The surface this nanobody comes to cover, on an HPr domain-containing protein from Oscillospiraceae, is made of two helical stretches, the edge of a strand and nearby loops. It offers both charged and hydrophobic side chains. All structures and binding effects described here are predicted by computation, and none has been measured.

Target sequence: MTVVRKFRSAEELRCLRRMACSVPEEVMLRETEGDVLADAKSLIGLFALDYSRPVCIVTDSQELLSQLDYLDEEARCASF

Starting nanobody: QVQLQESGGGLVQAGGSLRLSCAASERTFSRLDMGWFRQAPGREREFLAQIYAGSGGKYYAESVKDRTTISRDNAKNTVYLEMNNLNADDTGIYFCAAAPDLDDDDDDDTLYWGQGTQVTVSS

Predicted complex (target, then binder):
Amino acid sequence: MTVVRKFRSAEELRCLRRMACSVPEEVMLRETEGDVLADAKSLIGLFALDYSRPVCIVTDSQELLSQLDYLDEEARCASF
Amino acid sequence: QVQLQESGGGLVQAGGSLRLSCAASERTFSRLDMGWFRQAPGREREFLAQIYAGSGGKYYAESVKDRTTISRDNAKNTVYLEMNNLNADDTGIYFCAAAPDLDDDDDDDTLYWGQGTQVTVSS
Repeated sequence: MTVVRKFRSAEELRCLRRMACSVPEEVMLRETEGDVLADAKSLIGLFALDYSRPVCIVTDSQELLSQLDYLDEEARCASF
Repeated sequence: QVQLQESGGGLVQAGGSLRLSCAASERTFSRLDMGWFRQAPGREREFLAQIYAGSGGKYYAESVKDRTTISRDNAKNTVYLEMNNLNADDTGIYFCAAAPDLDDDDDDDTLYWGQGTQVTVSS
């Protein structure tokens, strides 16, 4: 399953990593215009992609997808 | 806190090779994911390579994977970057990075960065 999302700050990326680490399934990121895959559970991997454009979140984790909806509505990590 | 010190930069000729070293001050070095990035003046920082802790799996940026090798020596707390067939586009500041230990929840959202080492490729 793939969700496209624009990340506005490094804090949103760190929040995604925390969510990804809380689930057992793989969570991958991919640039919409490329083939570069990065492991969202790896902080170094998160910094590997270009976030000036939206990126694809690729996962089968329903829990992560639920947490993404919450992040969009509340910006939970960014509120600090 | 992890302190990182890069070395091995300098002036190299086009078509040549570089070998960079990054020494870490962390006694749990073997549990840290390590990576290399670079930044040319006026451009965004670019990922080059990552080596995972544990299994030591490696991952490379597509643009450099054919000529780049990352490795680590846990006995020396050192990670290495080798890159061959250099050209002018490889000029920039090369940074070592370490991911924080996952057991430390207070500081899990920040990479540790070295000060950087300048690499200049001349024809």

Residues are numbered sequentially along each chain, not by an antibody scheme. Every edit is in the binder, and each round builds on the best design so far. At first that is the starting nanobody, which cannot be placed on the target with confidence.

Round 1 combines Thr28Asn and Leu32Tyr in CDR1 with Gly56Leu in CDR2, and predicted binding stays about the same. Neither version settles into a reliable pose, so there are no contacts to compare. The edits are dropped.

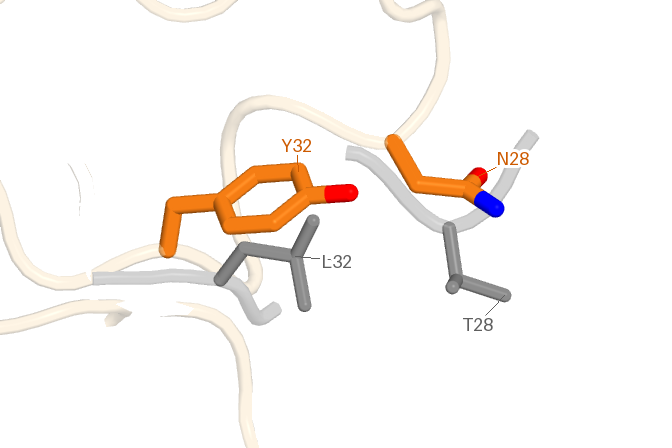
Thr28Asn and Leu32Tyr, with no target residue near enough to draw; close-ups show old side chains in gray, new ones in orange and target residues in blue. Each close-up shows one of several predicted models, with close polar atoms joined by dashes; a bond that most other predictions lack is treated as absent in the text.

In round 2, Tyr52Asp in CDR2 is predicted to diminish binding. It replaces an aromatic ring with a short, negatively charged side chain, but the placement remains too uncertain to show why that hurts. Tyr52 stays.

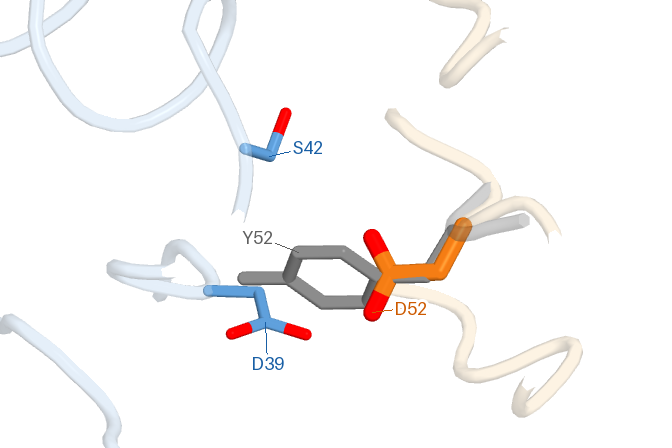
Tyr52Asp with target Asp39 and Ser42.

Round 3 tries Ala99Ile and Leu111Trp in CDR3, which together are expected to hurt. Both add hydrophobic bulk. With no dependable model of the complex, the cause is unclear, and neither is kept.

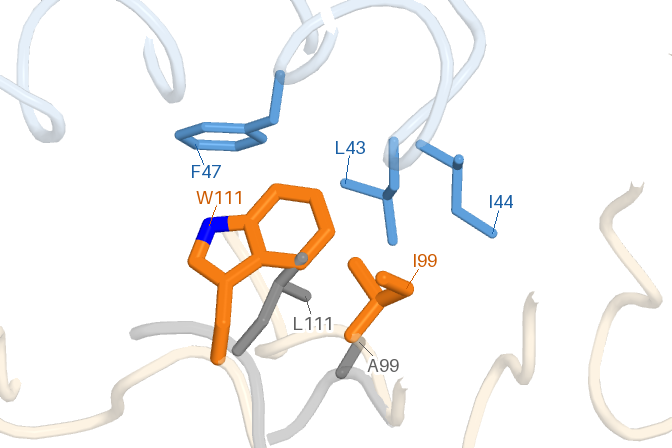
Leu111Trp and Ala99Ile with target Leu43, Ile44 and Phe47.

Round 4 makes the single edit Tyr52Arg, which is predicted to stabilize the complex. A credible pose appears, with Arg52 forming a salt bridge to target Asp39 and lying against target Lys41. A long, positive side chain seems to suit this acidic spot, which would also explain why aspartate fares poorly here. This becomes the best design so far.

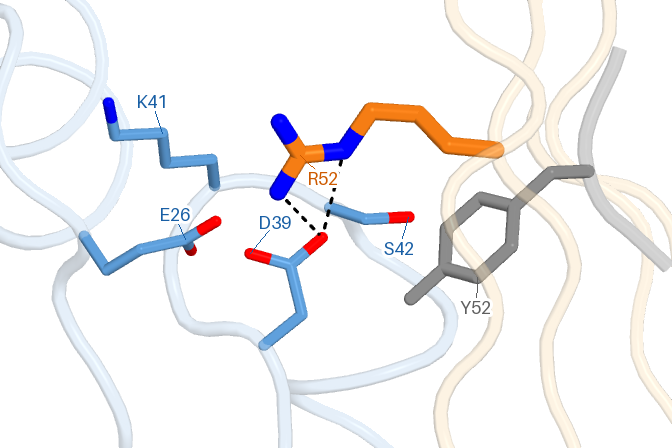
Tyr52Arg with target Glu26, Asp39, Lys41 and Ser42.

Round 5 brings Asp33Ile in CDR1, Tyr59Trp in CDR2 and Asp105Trp in CDR3, and is predicted to destabilize the complex severely. Beforehand, Asp33 hydrogen-bonds to target Ser42, Tyr59 bonds to target Glu26 and rests on Met28 and Asp39, and Asp105 has no lasting contact. Afterward the pose is uncertain. Isoleucine cannot make the bond to Ser42, which may contribute, though any of the edits could be responsible. All are discarded.

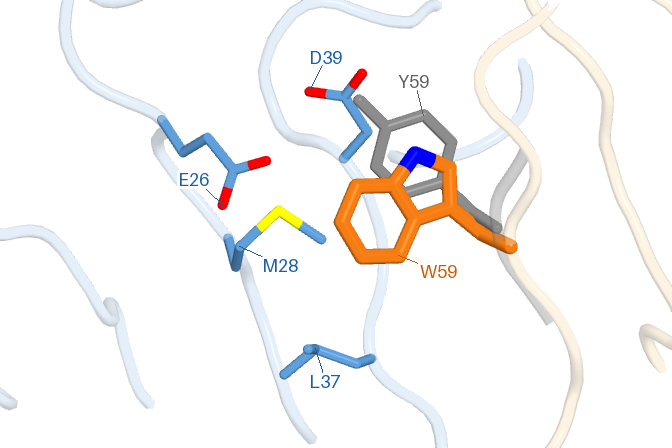
Tyr59Trp with target Glu26, Met28, Leu37 and Asp39.

Leu111Lys, alone in round 6, is expected to hurt badly. Leu111 nestles against target Leu43, Ile44 and Phe47, while the lysine variant has no clear placement. Burying a charge on this hydrophobic patch would mean shedding water with no partner to compensate, a likely reason for the loss. Leucine stays.

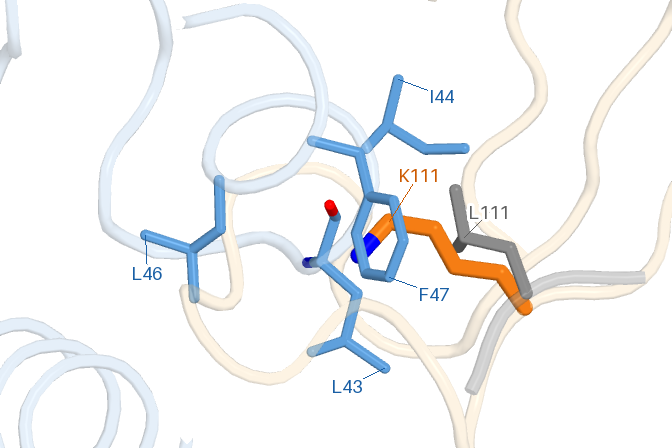
Leu111Lys with target Leu43, Ile44, Leu46 and Phe47.

In round 7, Thr28Ser, Arg52Ile and Ala99Val are predicted to diminish binding sharply. The pose becomes unreliable. Thr28 has no steady contact to lose, but isoleucine cannot replace the Arg52 salt bridge to target Asp39, and valine may crowd the place where Ala99 meets target Leu43 and Ile44. The set is rejected.

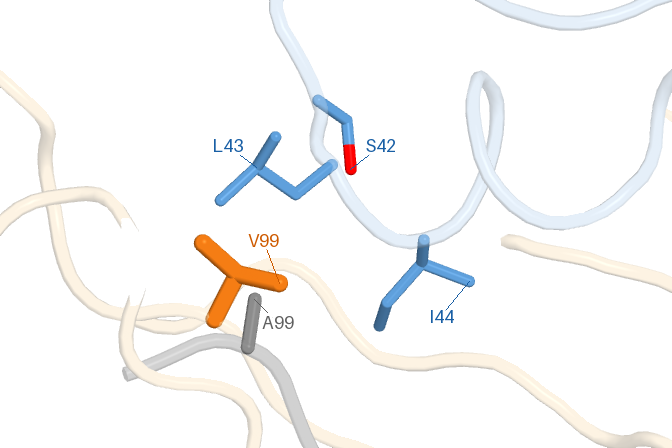
Ala99Val with target Ser42, Leu43 and Ile44.

Round 8 pairs Tyr59Phe with Asp109Leu in CDR3, and is predicted to boost binding. Phe59 gives up the hydrogen bond to target Glu26 but keeps its ring against Met28 and Asp39. Where Asp109 makes no steady contact, Leu109 reaches target Ala10, Leu13, Leu43 and Phe47. Covering more hydrophobic surface is a plausible source of the gain, although the edits are not tested separately. Both are carried forward.

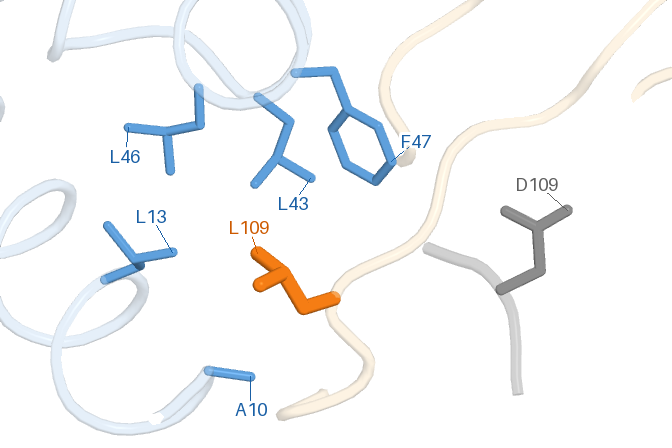
Asp109Leu with target Ala10, Leu13, Leu43, Leu46 and Phe47.

Arg52Asn and the CDR3 edit Thr110Tyr make up round 9, which is predicted to destabilize the complex greatly. In the best design so far, Arg52 bridges to both target Glu26 and Asp39, while Thr110 only grazes target Leu43 and Phe47. The variant has no well-defined pose. Neutral asparagine cannot form those bridges, and the bulky tyrosine may add trouble of its own. Neither is retained.

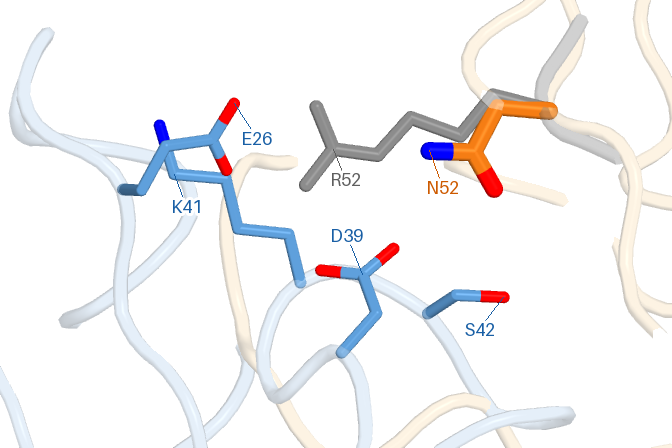
Arg52Asn with target Glu26, Asp39, Lys41 and Ser42.

Round 10 introduces Gly57Lys in CDR2 and Leu102Tyr in CDR3, a pair expected to help. Lys57 makes a salt bridge to target Glu26, where glycine offers no steady contact. Tyr102 only brushes target Arg17, whereas Leu102 lies against both Arg17 and Leu43. Nearby, binder Ala99 takes over from Pro100 on target Leu43, the Pro100 backbone bonds to Arg17, and binder Asp103 settles against target Arg18. The added charge pair and the shifted loop may both contribute, and both edits are kept.

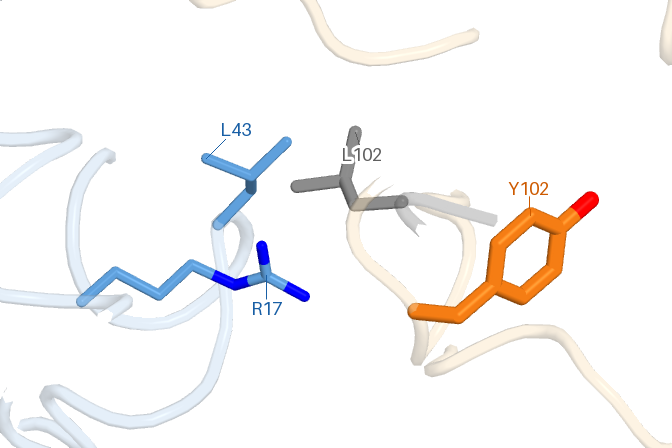
Leu102Tyr with target Arg17 and Leu43.

Round 11 tests Thr28Asn with Asp101Ala in CDR3 and leaves predicted binding essentially unchanged. Position 28 stays out of contact, and either residue at 101 just skims target Arg17. Tyr102 gains packing on target Arg17, Arg18 and Cys21, but binder Gln50 loses a bond to the target Gly45 backbone, and Arg52 and Asp103 lose some packing. These shifts may cancel. The edits are not adopted.

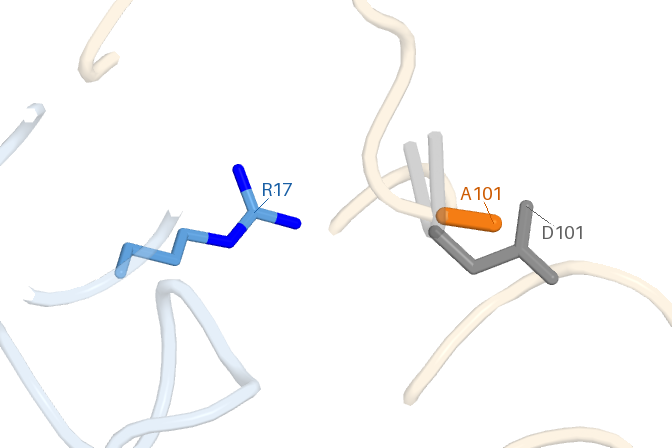
Asp101Ala with target Arg17.

In round 12, Gly35Pro in CDR1 and Asp103Glu in CDR3 are expected to hurt substantially. Gly35 lightly touches target Ile44 and Asp103 forms a salt bridge with target Arg18, but the variant cannot be placed reliably. Glutamate preserves the charge, while proline restricts the backbone and removes its amide hydrogen. That makes proline the likelier culprit, though this is unproven. Both are dropped.

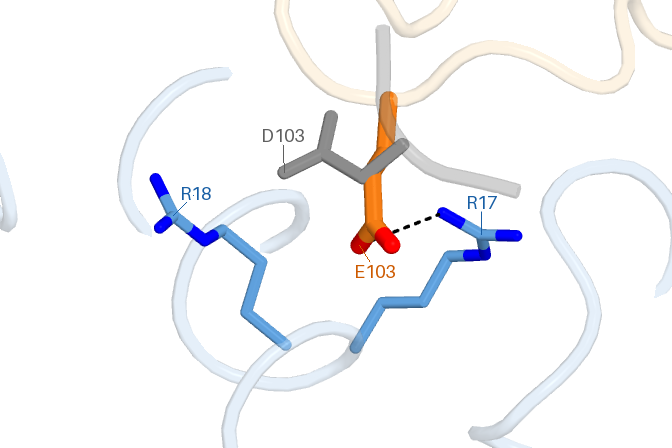
Asp103Glu with target Arg17 and Arg18.

Round 13 makes only Asp33Gln, and a large drop in binding is predicted. Gln33 keeps the hydrogen bond to target Ser42, adds packing on Ser42 and Ile44, and bonds to the Ile44 backbone. However, binder Gln50 loses its bonds to target Asp39 and the Gly45 backbone, and Arg52 loses its bridge to Glu26. The longer side chain appears to gain its own contacts at its neighbors' expense, so Asp33 stays.

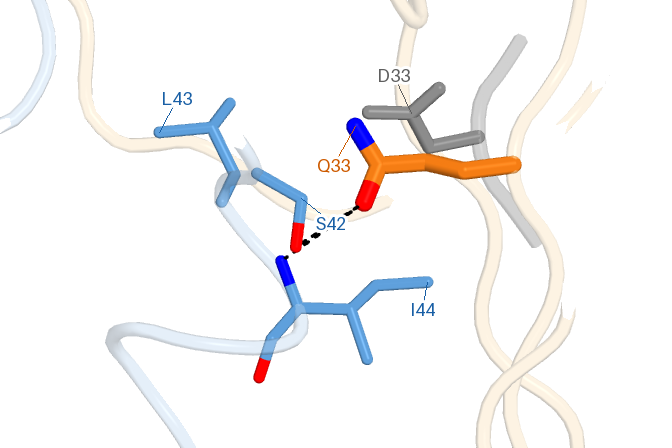
Asp33Gln with target Ser42, Leu43 and Ile44.

Round 14 combines Ala97Arg, Pro100Lys and Asp101Ala in CDR3, and is predicted to stabilize the complex. Direct contacts change little: Arg97 grazes target Phe47 as well as Ile44, Lys100 keeps the backbone bond to target Arg17, and Ala101 still skims Arg17. Elsewhere, Tyr102 comes to rest on target Arg17 and Arg18, Asp103 loses its hold on Arg18, and binder Phe37 shifts from target Phe47 to Ala48. These contacts do not clearly explain the gain. All three edits enter the best design so far.

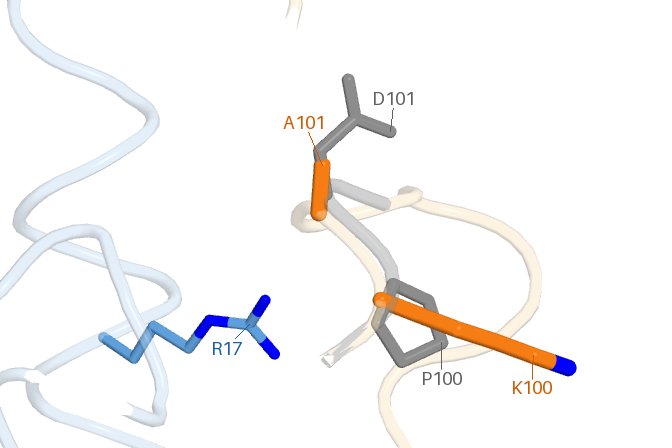
Pro100Lys and Asp101Ala with target Arg17.

Lys57Ala and Leu111Trp, in round 15, are predicted to diminish binding steeply. Ala57 forfeits the salt bridge to target Glu26, and Trp111 keeps target Leu43 and Phe47 but loses Ile44. CDR3 also rearranges: Lys100 and Tyr102 let go of target Arg17, while Asp103 bridges to it and Ala99 and Leu109 gain some packing. The missing charge, an oversized ring or both could account for the loss. The pair is rejected.

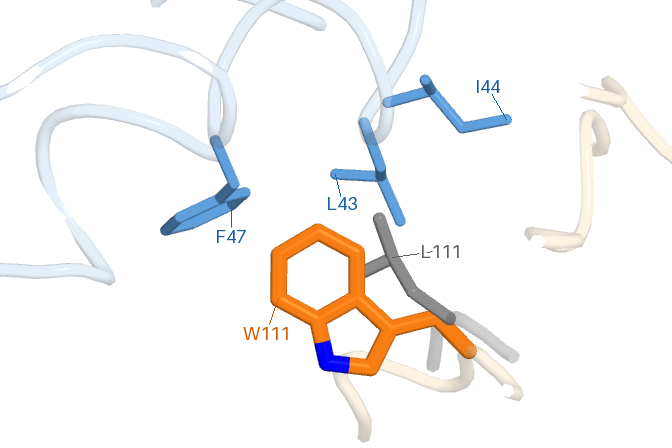
Leu111Trp with target Leu43, Ile44 and Phe47.

Round 16 tries Gly35Lys, Arg52Tyr and Lys100Thr, and is predicted to destabilize the complex heavily. No trustworthy pose remains. Tyrosine cannot sustain the Arg52 bridges to target Glu26 and Asp39, and Lys35 puts a long, charged side chain where glycine sits next to target Ile44. Threonine might also disturb the backbone bond from position 100 to target Arg17. None is kept.

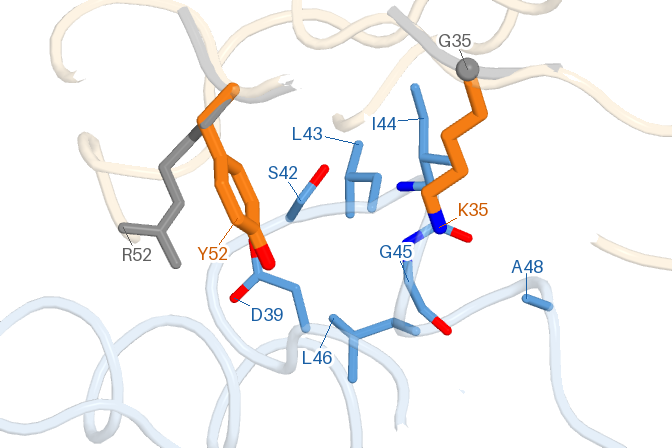
Arg52Tyr and Gly35Lys with target Asp39, Ser42, Leu43, Ile44 and neighboring residues.

In round 17, the CDR3 edits Lys100Tyr and Asp107Trp are expected to hurt. Trp107 spreads across target Leu13, Arg14, Leu43, Leu46 and Phe47, but sacrifices the salt bridge that Asp107 makes with Arg14. The backbone bond to target Arg17 passes from position 100 to Tyr102, which loses its packing on Arg17, Arg18 and Cys21. The extra hydrophobic contact apparently fails to repay these losses, and both edits are discarded.

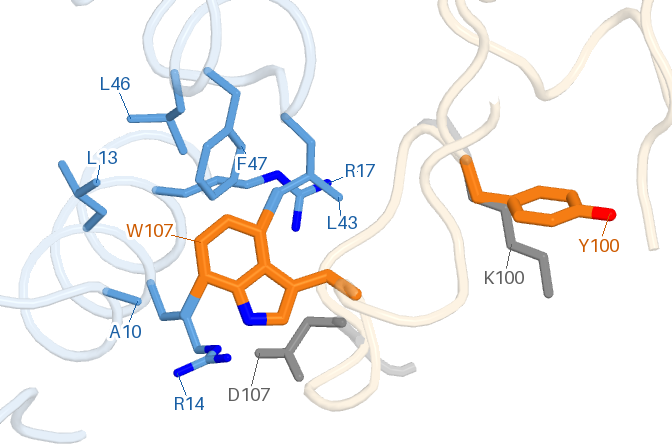
Asp107Trp and Lys100Tyr with target Leu13, Arg14, Arg17, Leu43, Phe47 and neighboring residues.

Round 18 makes Gly54Ile in CDR2, with no appreciable effect on predicted binding. Neither residue holds a contact with the target, so the added side chain seems to have nothing to grip. Gly54 stays.

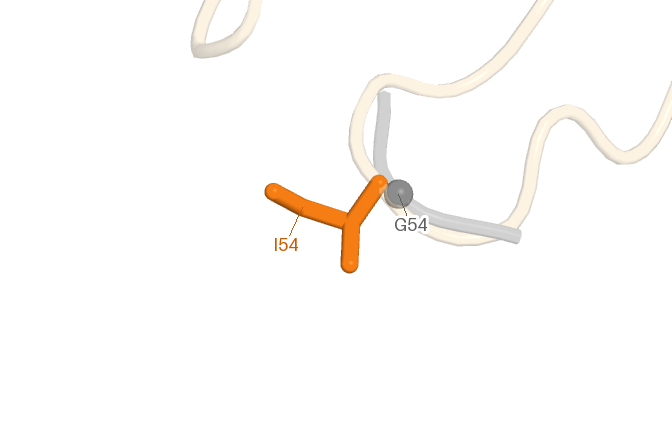
Gly54Ile, with no target residue near enough to draw.

Round 19 pairs Thr28Asn with Asp104Pro in CDR3, and the predicted stability of the complex holds level. Both positions remain clear of the target. Binder Asp107 gains a salt bridge to target Arg17 without evident benefit, and the edits are left out.

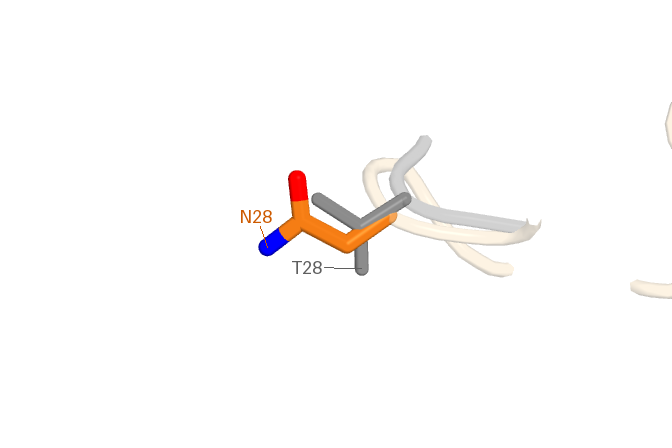
Thr28Asn, with no target residue close enough to show.

The best design overall is the one from round 14, carrying Tyr52Arg, Gly57Lys, Tyr59Phe, Ala97Arg, Pro100Lys, Asp101Ala, Leu102Tyr and Asp109Leu. It is predicted to bind far better than the starting nanobody, and its interface is modelled with confidence.

Final sequence: QVQLQESGGGLVQAGGSLRLSCAASERTFSRLDMGWFRQAPGREREFLAQIRAGSGKKFYAESVKDRTTISRDNAKNTVYLEMNNLNADDTGIYFCRAAKAYDDDDDDLTLYWGQGTQVTVSS

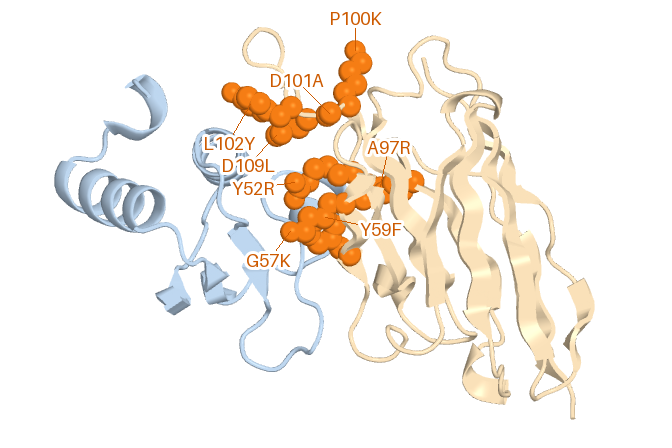
The final complex, with the target in pale blue, the binder in pale orange and side chains that differ from the start as orange spheres.

On this target, the predictions favor long, positive side chains facing Glu26 and Asp39. Binder Arg52 has the clearest support, and Lys57 supplies a second bridge to Glu26. Beside them, they favor keeping the short Asp33 on target Ser42, Gln50 bonded to target Asp39 and the Gly45 backbone, and an aromatic ring at 59 against target Met28.

For the hydrophobic patch around target Leu43, Ile44 and Phe47, the predictions favor modest nonpolar side chains: Ala99, Leu109 and Leu111. The binder's framework extends this cover, with Phe37 on target Ile44 and Ala48, and its own Phe47 on target Val36 and Ala48. Along the target's arginine-rich helix, the favored design places Asp107 on Arg14, bonds the backbone of residue 100 to Arg17, and lays Tyr102 across Arg17, Arg18 and Cys21.

The predictions argue against removing the positive charge at binder position 52, putting lysine at 111 or lengthening Asp33 to glutamine. Replacing Gly35, enlarging Ala99 and placing tryptophan at 107 or 111 also look unfavorable, though these are seen only alongside other edits. Positions away from the target, such as 28, 54 and 104, appear to offer little. Above all, the predictions favor new contacts that leave the neighboring salt bridges and hydrogen bonds intact.